# Designing a minibinder against an AcrR family regulator

The target was an AcrR family transcriptional regulator from Micrococcus.

Target sequence: MNMTTREEAERTEPVAGAAGDAVSQRAEAAPKRRGRPRSQASREAILRATGELMAPGQYAQLTMEGIAARAGVSKQTVYRWWPSKADVIVESVGEGYLTLPLPGPEDTGDLHADLRVWMHLLRHEIEGGGASQLAQGLVGALAQQDSRGETIRAVLVDPVAEQVGSRLEAASQSLGTALDVEKIIEVFTSLILMNVLFGQRMSDEWIDETIAWLIPRA

Starting binder sequence: MTKEEKRKQRIAMYEIAKEQLDRALSKMEIDDMTEKEKKFREKFKEYFVKRLEEFKKEIEEEDE

Backbone model:
């Protein structure tokens, strides 16, 4: 009895590293659902490998060669899908293979100082170590407002907003007044977005003036 | 991403930035603002508006 399956005929990826794709498939020991095309299986292997290799603060150490090796594909196969490691990381986050925790404000008891340190850390994370391309890619994906953008919001944006809200609620009790948490978040979000989208470096004076405007002194 | 996909993403980024500015300025409009608070809000608005217009021009020039 000869069996003919259309799923094998659906594989049309012209990849010079076909053997690399087979090696990638051994990294997928779990059974496949629904007989996905081989090109999609390679894509998922690359995204999973990226999530396994990426650690907080490790953007500079991650390489496309390392991703390819972990995924069992050629480097050329990775570049065919993604022109840079920033692109593959953004998609890994958007597909749920990776979380990239952003720092929230610490609680030292001094809200002004805590927010100042936090804004300096965010500025450094966005601008430093070659990570600006990653930050722009993440904002770009968020702006699409599709399922990938929703995933990025849930795993990156929402946890930071929750940490900021918690810090502000704690400070509200110390100050004896309710802070306008929504106003504070919207204003800081605006400054962060301008830094990410336009490369506009926030000066120390600008950060200090913004905090002074937003946070009443006791 | 294709050139067309990148252009659509940049337009979406402009729109989200414009919406963000509008929300922030709305939250900064309160009764009984001091002169210092009014001056900061004006500075904030000018900072954002200038950058948004520059970005919009860049997108429009790419389409020409």
């Amino acid at each position: 009895m000869n069996m003919t399956t259309r799923e094998e005929a659906e594989r049309t990826e012209p990849v010079a590293g076909a053997a690399g794709d087979a090696v990638s498939q051994r990294a997928e020991a779990a059974p496949k659902r629904r007989g996905r095309p081989r090109s999609q299986a390679s894509r998922e292997a690359i995204l999973r490998a990226t999530g396994e290799l990426m650690a907080p603060g490790q953007y500079a150490q991650l390489t496309m060669e390392g991703i390819a090796a972990r995924a069992g594909v050629s480097k050329q196969t990775v570049y065919r899908w993604w022109p840079s490691k920033a692109d593959v990381i953004v998609e890994s986050v958007g597909e749920g293979y990776l979380t990239l925790p952003l720092p929230g404000p610490e609680d030292t008891g001094d809200l002004h100082a805590d927010l100042r340190v936090w804004m300096h850390l965010l500025r450094h994370e966005i601008e430093g170590g070659g990570a600006s391309q990653l930050a722009q890619g993440l904002v770009g994906a968020l702006a699409q407002q599709d399922s990938r953008g929703e995933t990025i919001r849930a795993v990156l944006v929402d946890p930071v907003a929750e940490q900021v809200g918690s810090r502000l609620e704690a400070a509200s009790q110390s100050l004896g007044t309710a802070l306008d948490v929504e106003k504070i978040i919207e204003v800081f979000t605006s400054l962060i977005l301008m830094n990410v989208l336009f490369g506009q470096r926030m000066s120390d004076e600008w950060i200090d003036e913004t905090i002074a405007w937003l946070i009443p002194r006791a | 991403m294709t050139k067309e996909e990148k252009r659509k993403q940049r337009i979406a980024m402009y729109e989200i930035a414009k919406e963000q500015l509008d929300r922030a300025l709305s939250k900064m409009e309160i009764d009984d603002m001091t002169e210092k608070e009014k001056k900061f809000r004006e500075k904030f608005k000018e900072y954002f508006v200038k950058r948004l217009e520059e970005f919009k021009k860049e997108i429009e020039e790419e389409d020409e």

All structures and effects on binding described here came from computer prediction, not from laboratory measurement.

## 1. A12V and K27D

With A12V and K27D together in the binder's first helix, computed binding went down. A12 had rested against target A143, while K27 had formed a salt bridge with target E182 and leaned on K183. The variant could not be placed reliably on the target, so its contacts were unknown. Valine may have crowded A143, or aspartate may have been repelled by E182, but the effects could not be separated.

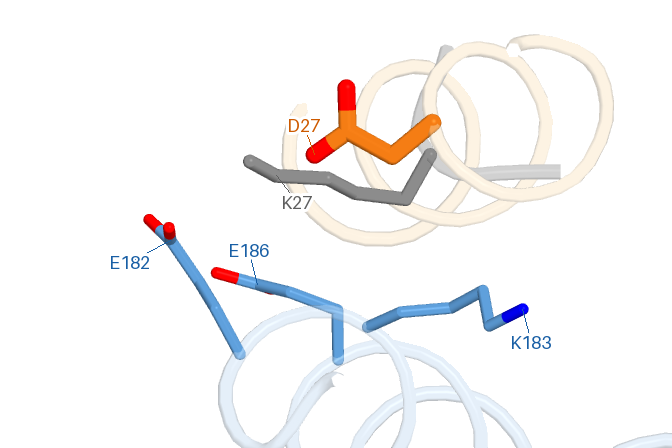
K27D laid onto the earlier design's pose near target E182, K183 and E186, with the old side chain gray, the new one orange and target residues blue. Dashes in these pictures mark polar contacts in a single prediction; only those that persist from model to model count as bonds in the text.

## 2. R23H and Y47W

The swaps R23H and Y47W were predicted to diminish binding sharply. In the first helix, R23 had made a salt bridge with target E186, and in the second, Y47 had packed against target Q200 and W206. No dependable arrangement of the complex emerged. Histidine is shorter than arginine and usually uncharged, and tryptophan needs more room than tyrosine, so either could have been responsible.

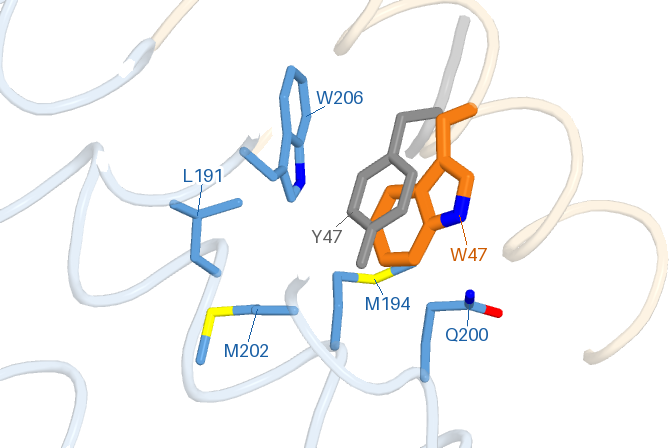
Y47W laid onto the earlier design's pose, with target M194, Q200 and W206.

## 3. Q20L

Q20L, in the first helix, sent computed binding down. The glutamine had hydrogen-bonded to target E186, including its backbone, and to S190, while packing against T189, S190 and L193. Leucine kept the packing on S190 and L193, but its side chain cannot form hydrogen bonds. Binder L21 picked up target M194, and binder F48 lost target S190. The likely lesson was that hydrophobic contact could not replace the amide's polar interactions.

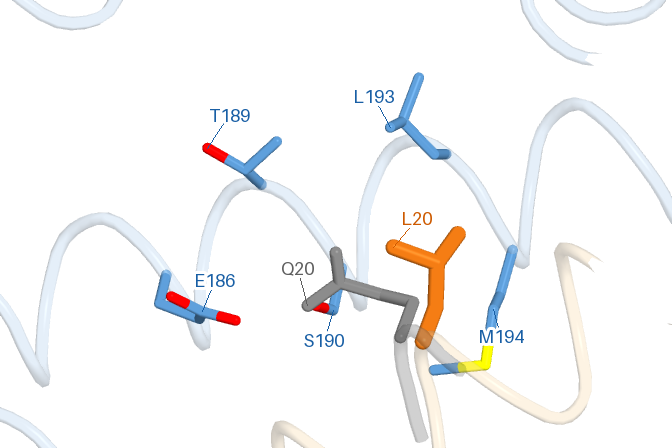
Q20L beside target E186, T189, S190 and L193.

## 4. A24M and E37D

Computed binding went down steeply when A24M was combined with E37D. A24, in the first helix, had sat against target E186 and V187. E37, in the second, had packed on target W213 and hydrogen-bonded to it through its own backbone. The variant's position on the target was uncertain. Methionine may have been too large for the alanine's space, although the shorter side chain at binder position 37 could also have mattered.

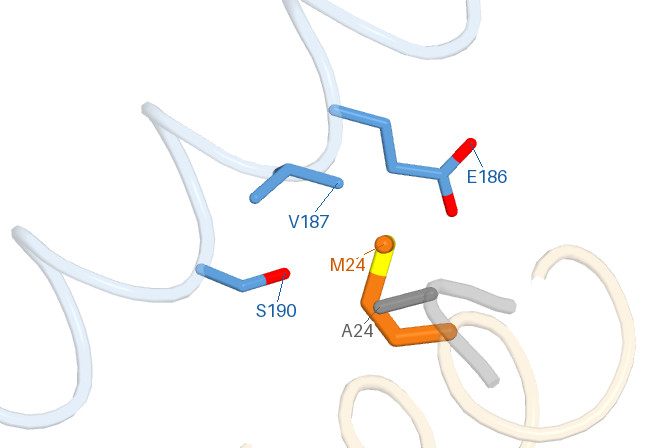
A24M with target E186, V187 and S190.

## 5. A12V and F48I

Pairing A12V with F48I was predicted to diminish binding greatly. A12 had touched target A143, and F48, in the second helix, had covered target S190 and M194. The prediction did not settle on a trustworthy complex. Both new residues branch at the beta carbon, which can hinder packing within a helix. A12V had now appeared in two weaker-ranked variants, making it a suspect, though it had not been tested alone.

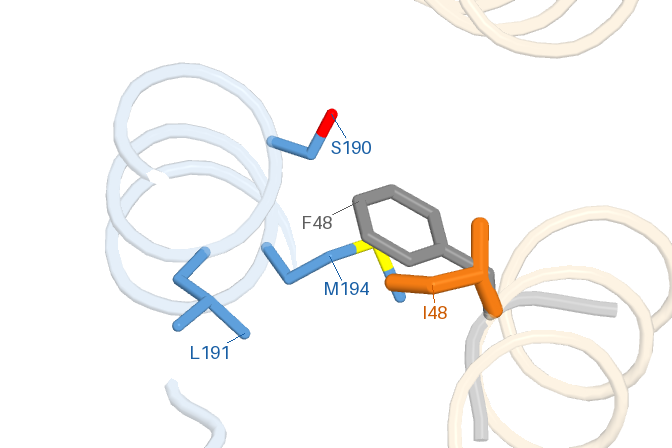
F48I laid onto the earlier design's pose, near target S190, L191 and M194.

## 6. R41Y

With R41Y in the second helix, computed binding went up, and this variant became the best design so far. The arginine had made no consistent contact with the target, and the tyrosine only grazed target W213. So faint a contact did not explain the gain. The ring may instead have helped the binder's own packing.

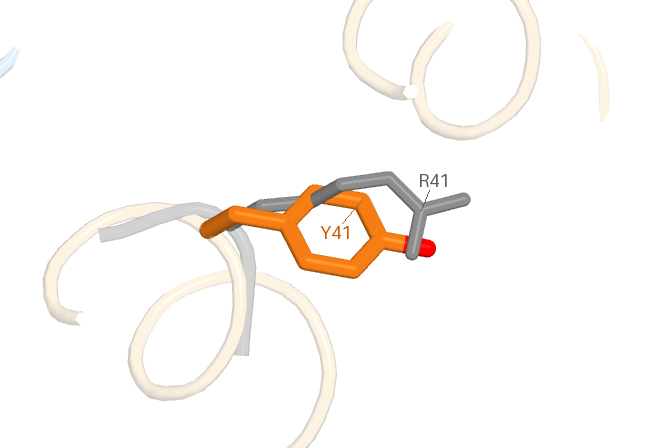
R41Y, with no target residue close enough to be drawn.

## 7. F44Y and Y47R

F44Y and Y47R, both in the second helix, were predicted to diminish binding severely relative to the R41Y design. F44 had packed on target V187 and W206, and Y47 on target Q200 and W206. No reliable new contacts could be read. The swaps brought a hydroxyl and a positive charge to a largely hydrophobic patch, and burying either may have been costly.

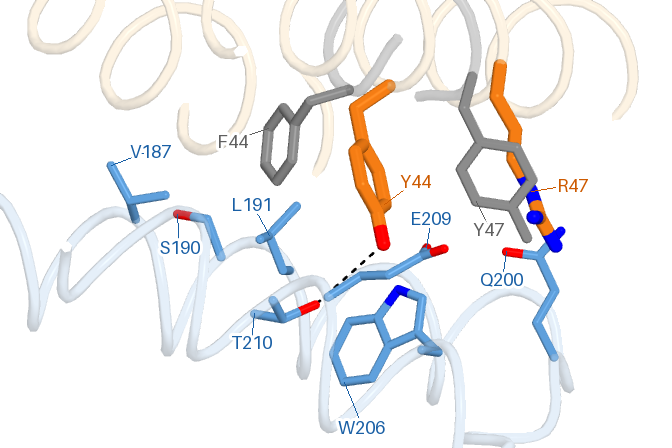
F44Y and Y47R among target V187, Q200 and W206.

## 8. Q20R

After Q20R, computed binding went far down. Arginine hydrogen-bonded to target T189 and packed on L193, but the glutamine's bonds to target E186 and S190 were gone. Binder A17 and L21 gained contact with target M194, and binder F48 with target F198, while binder A24 lost target E186 and binder F44 lost target V187. Taken with Q20L, this suggested that the site needed glutamine's particular length and bonding pattern, and that polarity alone was insufficient.

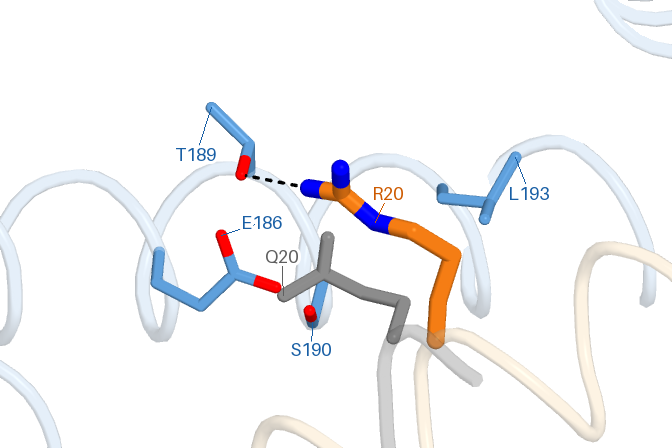
Q20R next to target E186, T189, S190 and L193.

## 9. I16L and L21F

Together, the first-helix swaps I16L and L21F were predicted to boost binding. Both were carried forward with R41Y in the best design so far. Leucine at binder position 16 packed on target A143 as isoleucine had, and phenylalanine at position 21 merely brushed target S190, like the leucine before it. These unchanged contacts left the gain unexplained. Leucine favors helices more than isoleucine does, and the ring may have filled space better, but neither swap could be credited alone.

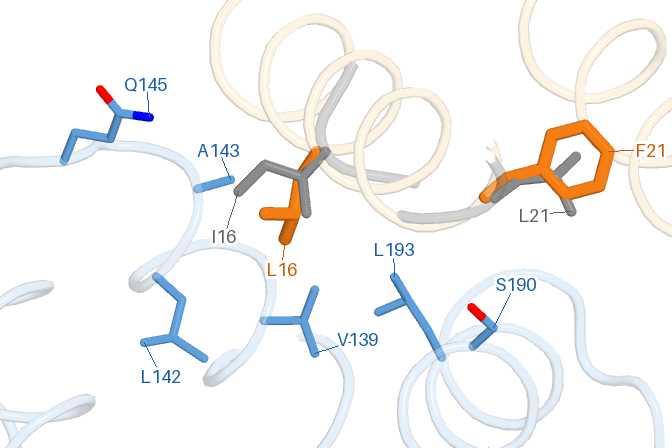
I16L and L21F with target L142, A143, S190 and L193.

## 10. K27A

K27A left computed binding about where it was and was not kept. Alanine gave up the salt bridge to target E182 but still touched K183, and binder L52 gained contact with target M194. The salt bridge therefore seemed dispensable, as solvent-exposed ones often are. If K27D had contributed to the earlier drop, the added negative charge was a likelier cause than the missing lysine.

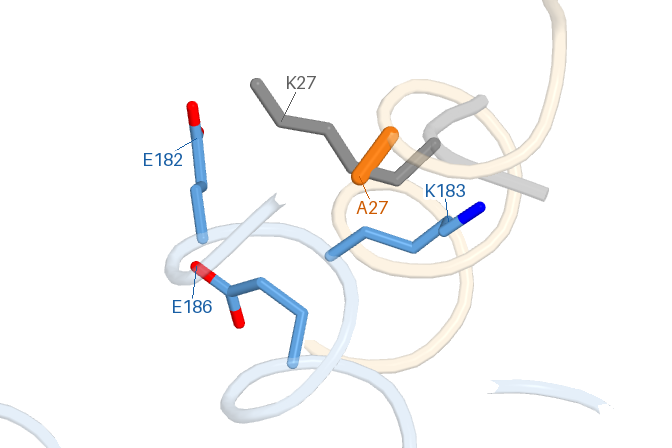
K27A near target E182, K183 and E186.

## 11. K8E and F55L

Computed binding held roughly steady with K8E and F55L, and neither swap was adopted. Binder position 8, in the first helix, only skimmed target Q144 with either charge. In the second helix, leucine at position 55 packed on target F198 as phenylalanine had. That contact apparently did not require an aromatic ring on the binder's side.

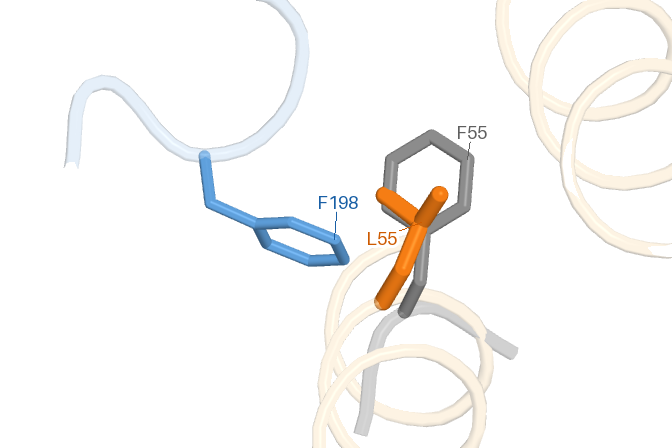
F55L beside target F198.

## 12. F55T

F55T was predicted to make little difference to binding, so the best design so far retained F55. Threonine, although smaller and partly polar, still touched target F198. Together with the leucine variant, this suggested a tolerant position at the edge of the interface.

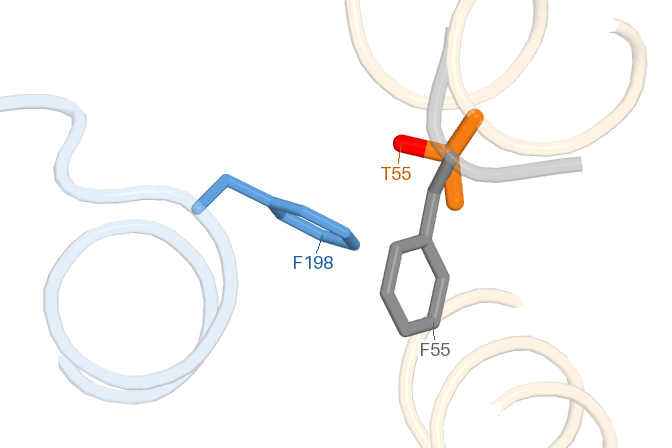
F55T beside target F198.

## 13. A24I and R51H

The variant carrying A24I and R51H was predicted to diminish binding. Isoleucine kept the alanine's contacts with target E186 and V187. In the second helix, histidine still packed on target F198, but exchanged the arginine's hydrogen bond to that residue's backbone for a bond and packing with target Q200.

Nearby contacts shifted as well. Binder R23 lost its packing on target E186 as binder K27 gained it, binder M28 moved from target V187 to K183, and binder Y41 settled against target W213. As with A24M, extra bulk at binder position 24 may have disturbed the fit, but each time a second swap clouded the cause.

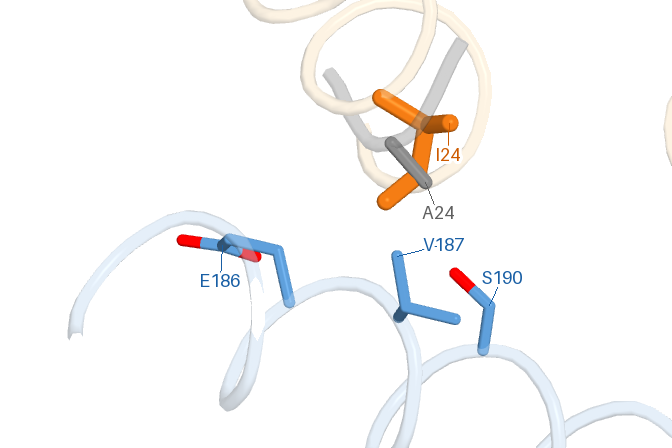
A24I with target E186, V187 and S190.

## 14. L16W

L16W drove computed binding down substantially. Leucine had packed on target A143, whereas tryptophan also reached V139, Q145, L193 and L197, and the binder shifted on the target. Binder Q9 left target G140 to pack and form a backbone hydrogen bond with Q144, and binder M13 replaced A12 against target A143. Binder Q20 lost its hydrogen bond to the backbone of target E186. The large ring seemed to win local contacts at the expense of the whole helix's seating.

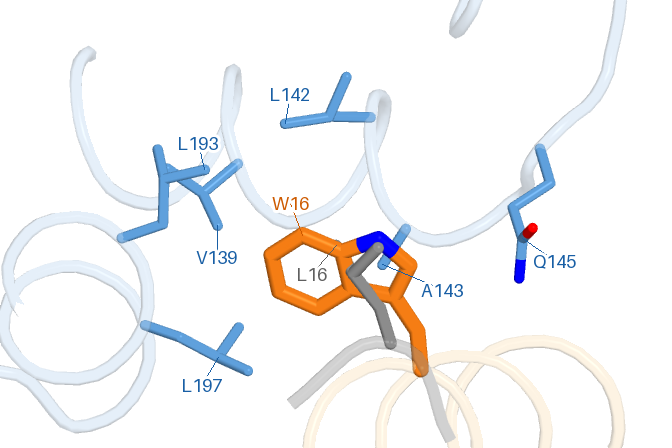
L16W among target V139, A143, Q145, L193 and L197.

## 15. M33F and F48V

With M33F and F48V, computed binding went up, and both swaps were kept. In a binder loop, M33 had packed on target W213, which the new phenylalanine only grazed. F48 had spanned target S190, M194 and F198, whereas valine touched only M194.

Elsewhere, binder L16 gained target L142 and L193, and binder F21 packed properly on target S190, although binder M13 lost target L197. The smaller valine may have let the first helix settle closer, but its effect was not isolated from M33F. The earlier drop with A12V and F48I evidently did not mean that position 48 required a ring.

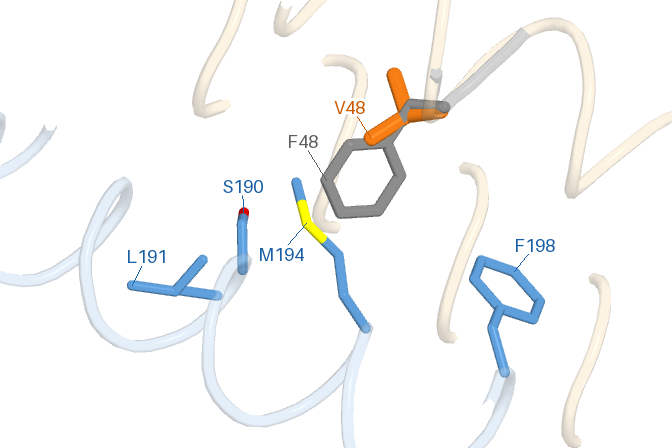
F48V near target S190, M194 and F198.

## The final design and what the target wants

The last variant was the best overall. It carried I16L, L21F, M33F, R41Y and F48V, and its computed binding was far above that of the start, with a confidently predicted interface.

Final binder sequence: MTKEEKRKQRIAMYELAKEQFDRALSKMEIDDFTEKEKKFYEKFKEYVVKRLEEFKKEIEEEDE

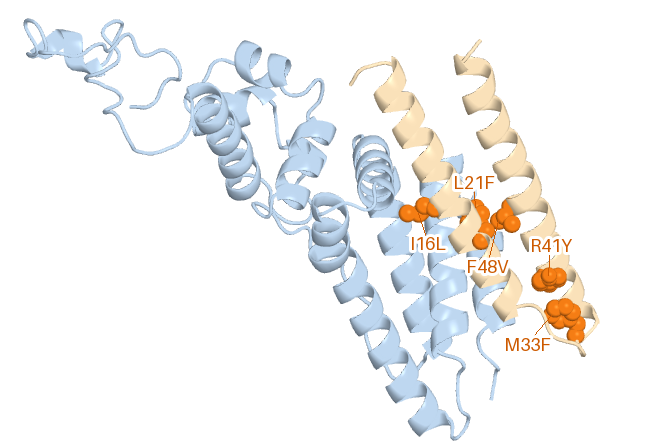
The final complex, with the target pale blue, the binder pale orange and the side chains that differ from the start as orange spheres.

The predictions favored two helices presenting mostly hydrophobic side chains around a polar anchor. That anchor was binder Q20, hydrogen-bonded to target E186 and S190, and neither leucine nor arginine could stand in for it. Binder position 16 suited a medium aliphatic residue against target L142, A143 and L193, while tryptophan displaced the binder. Alanine seemed the safest choice at binder positions 12 and 24, although larger residues were tried only in paired swaps.

In the favored design, binder F21 covered target S190, L193, M194 and F198, with the compact binder V48 also on M194. Binder F40, F44 and Y47 gathered around target W206, and binder M28, E37 and F40 met target W213. Paired swaps cautioned against adding polarity at binder position 44, or charge or bulk at 47. Binder Y41 was favored despite minimal contact with the target.

Binder R23 and K43 formed salt bridges with target E186 and E209, respectively, though neither was tested alone. The predictions left more freedom at binder positions 8, 27 and 55, with an acidic residue at 27 best treated warily. Overall, they favored side chains that preserved the seating of the helices and the hydrogen bonds of Q20 over those that simply reached more of the target.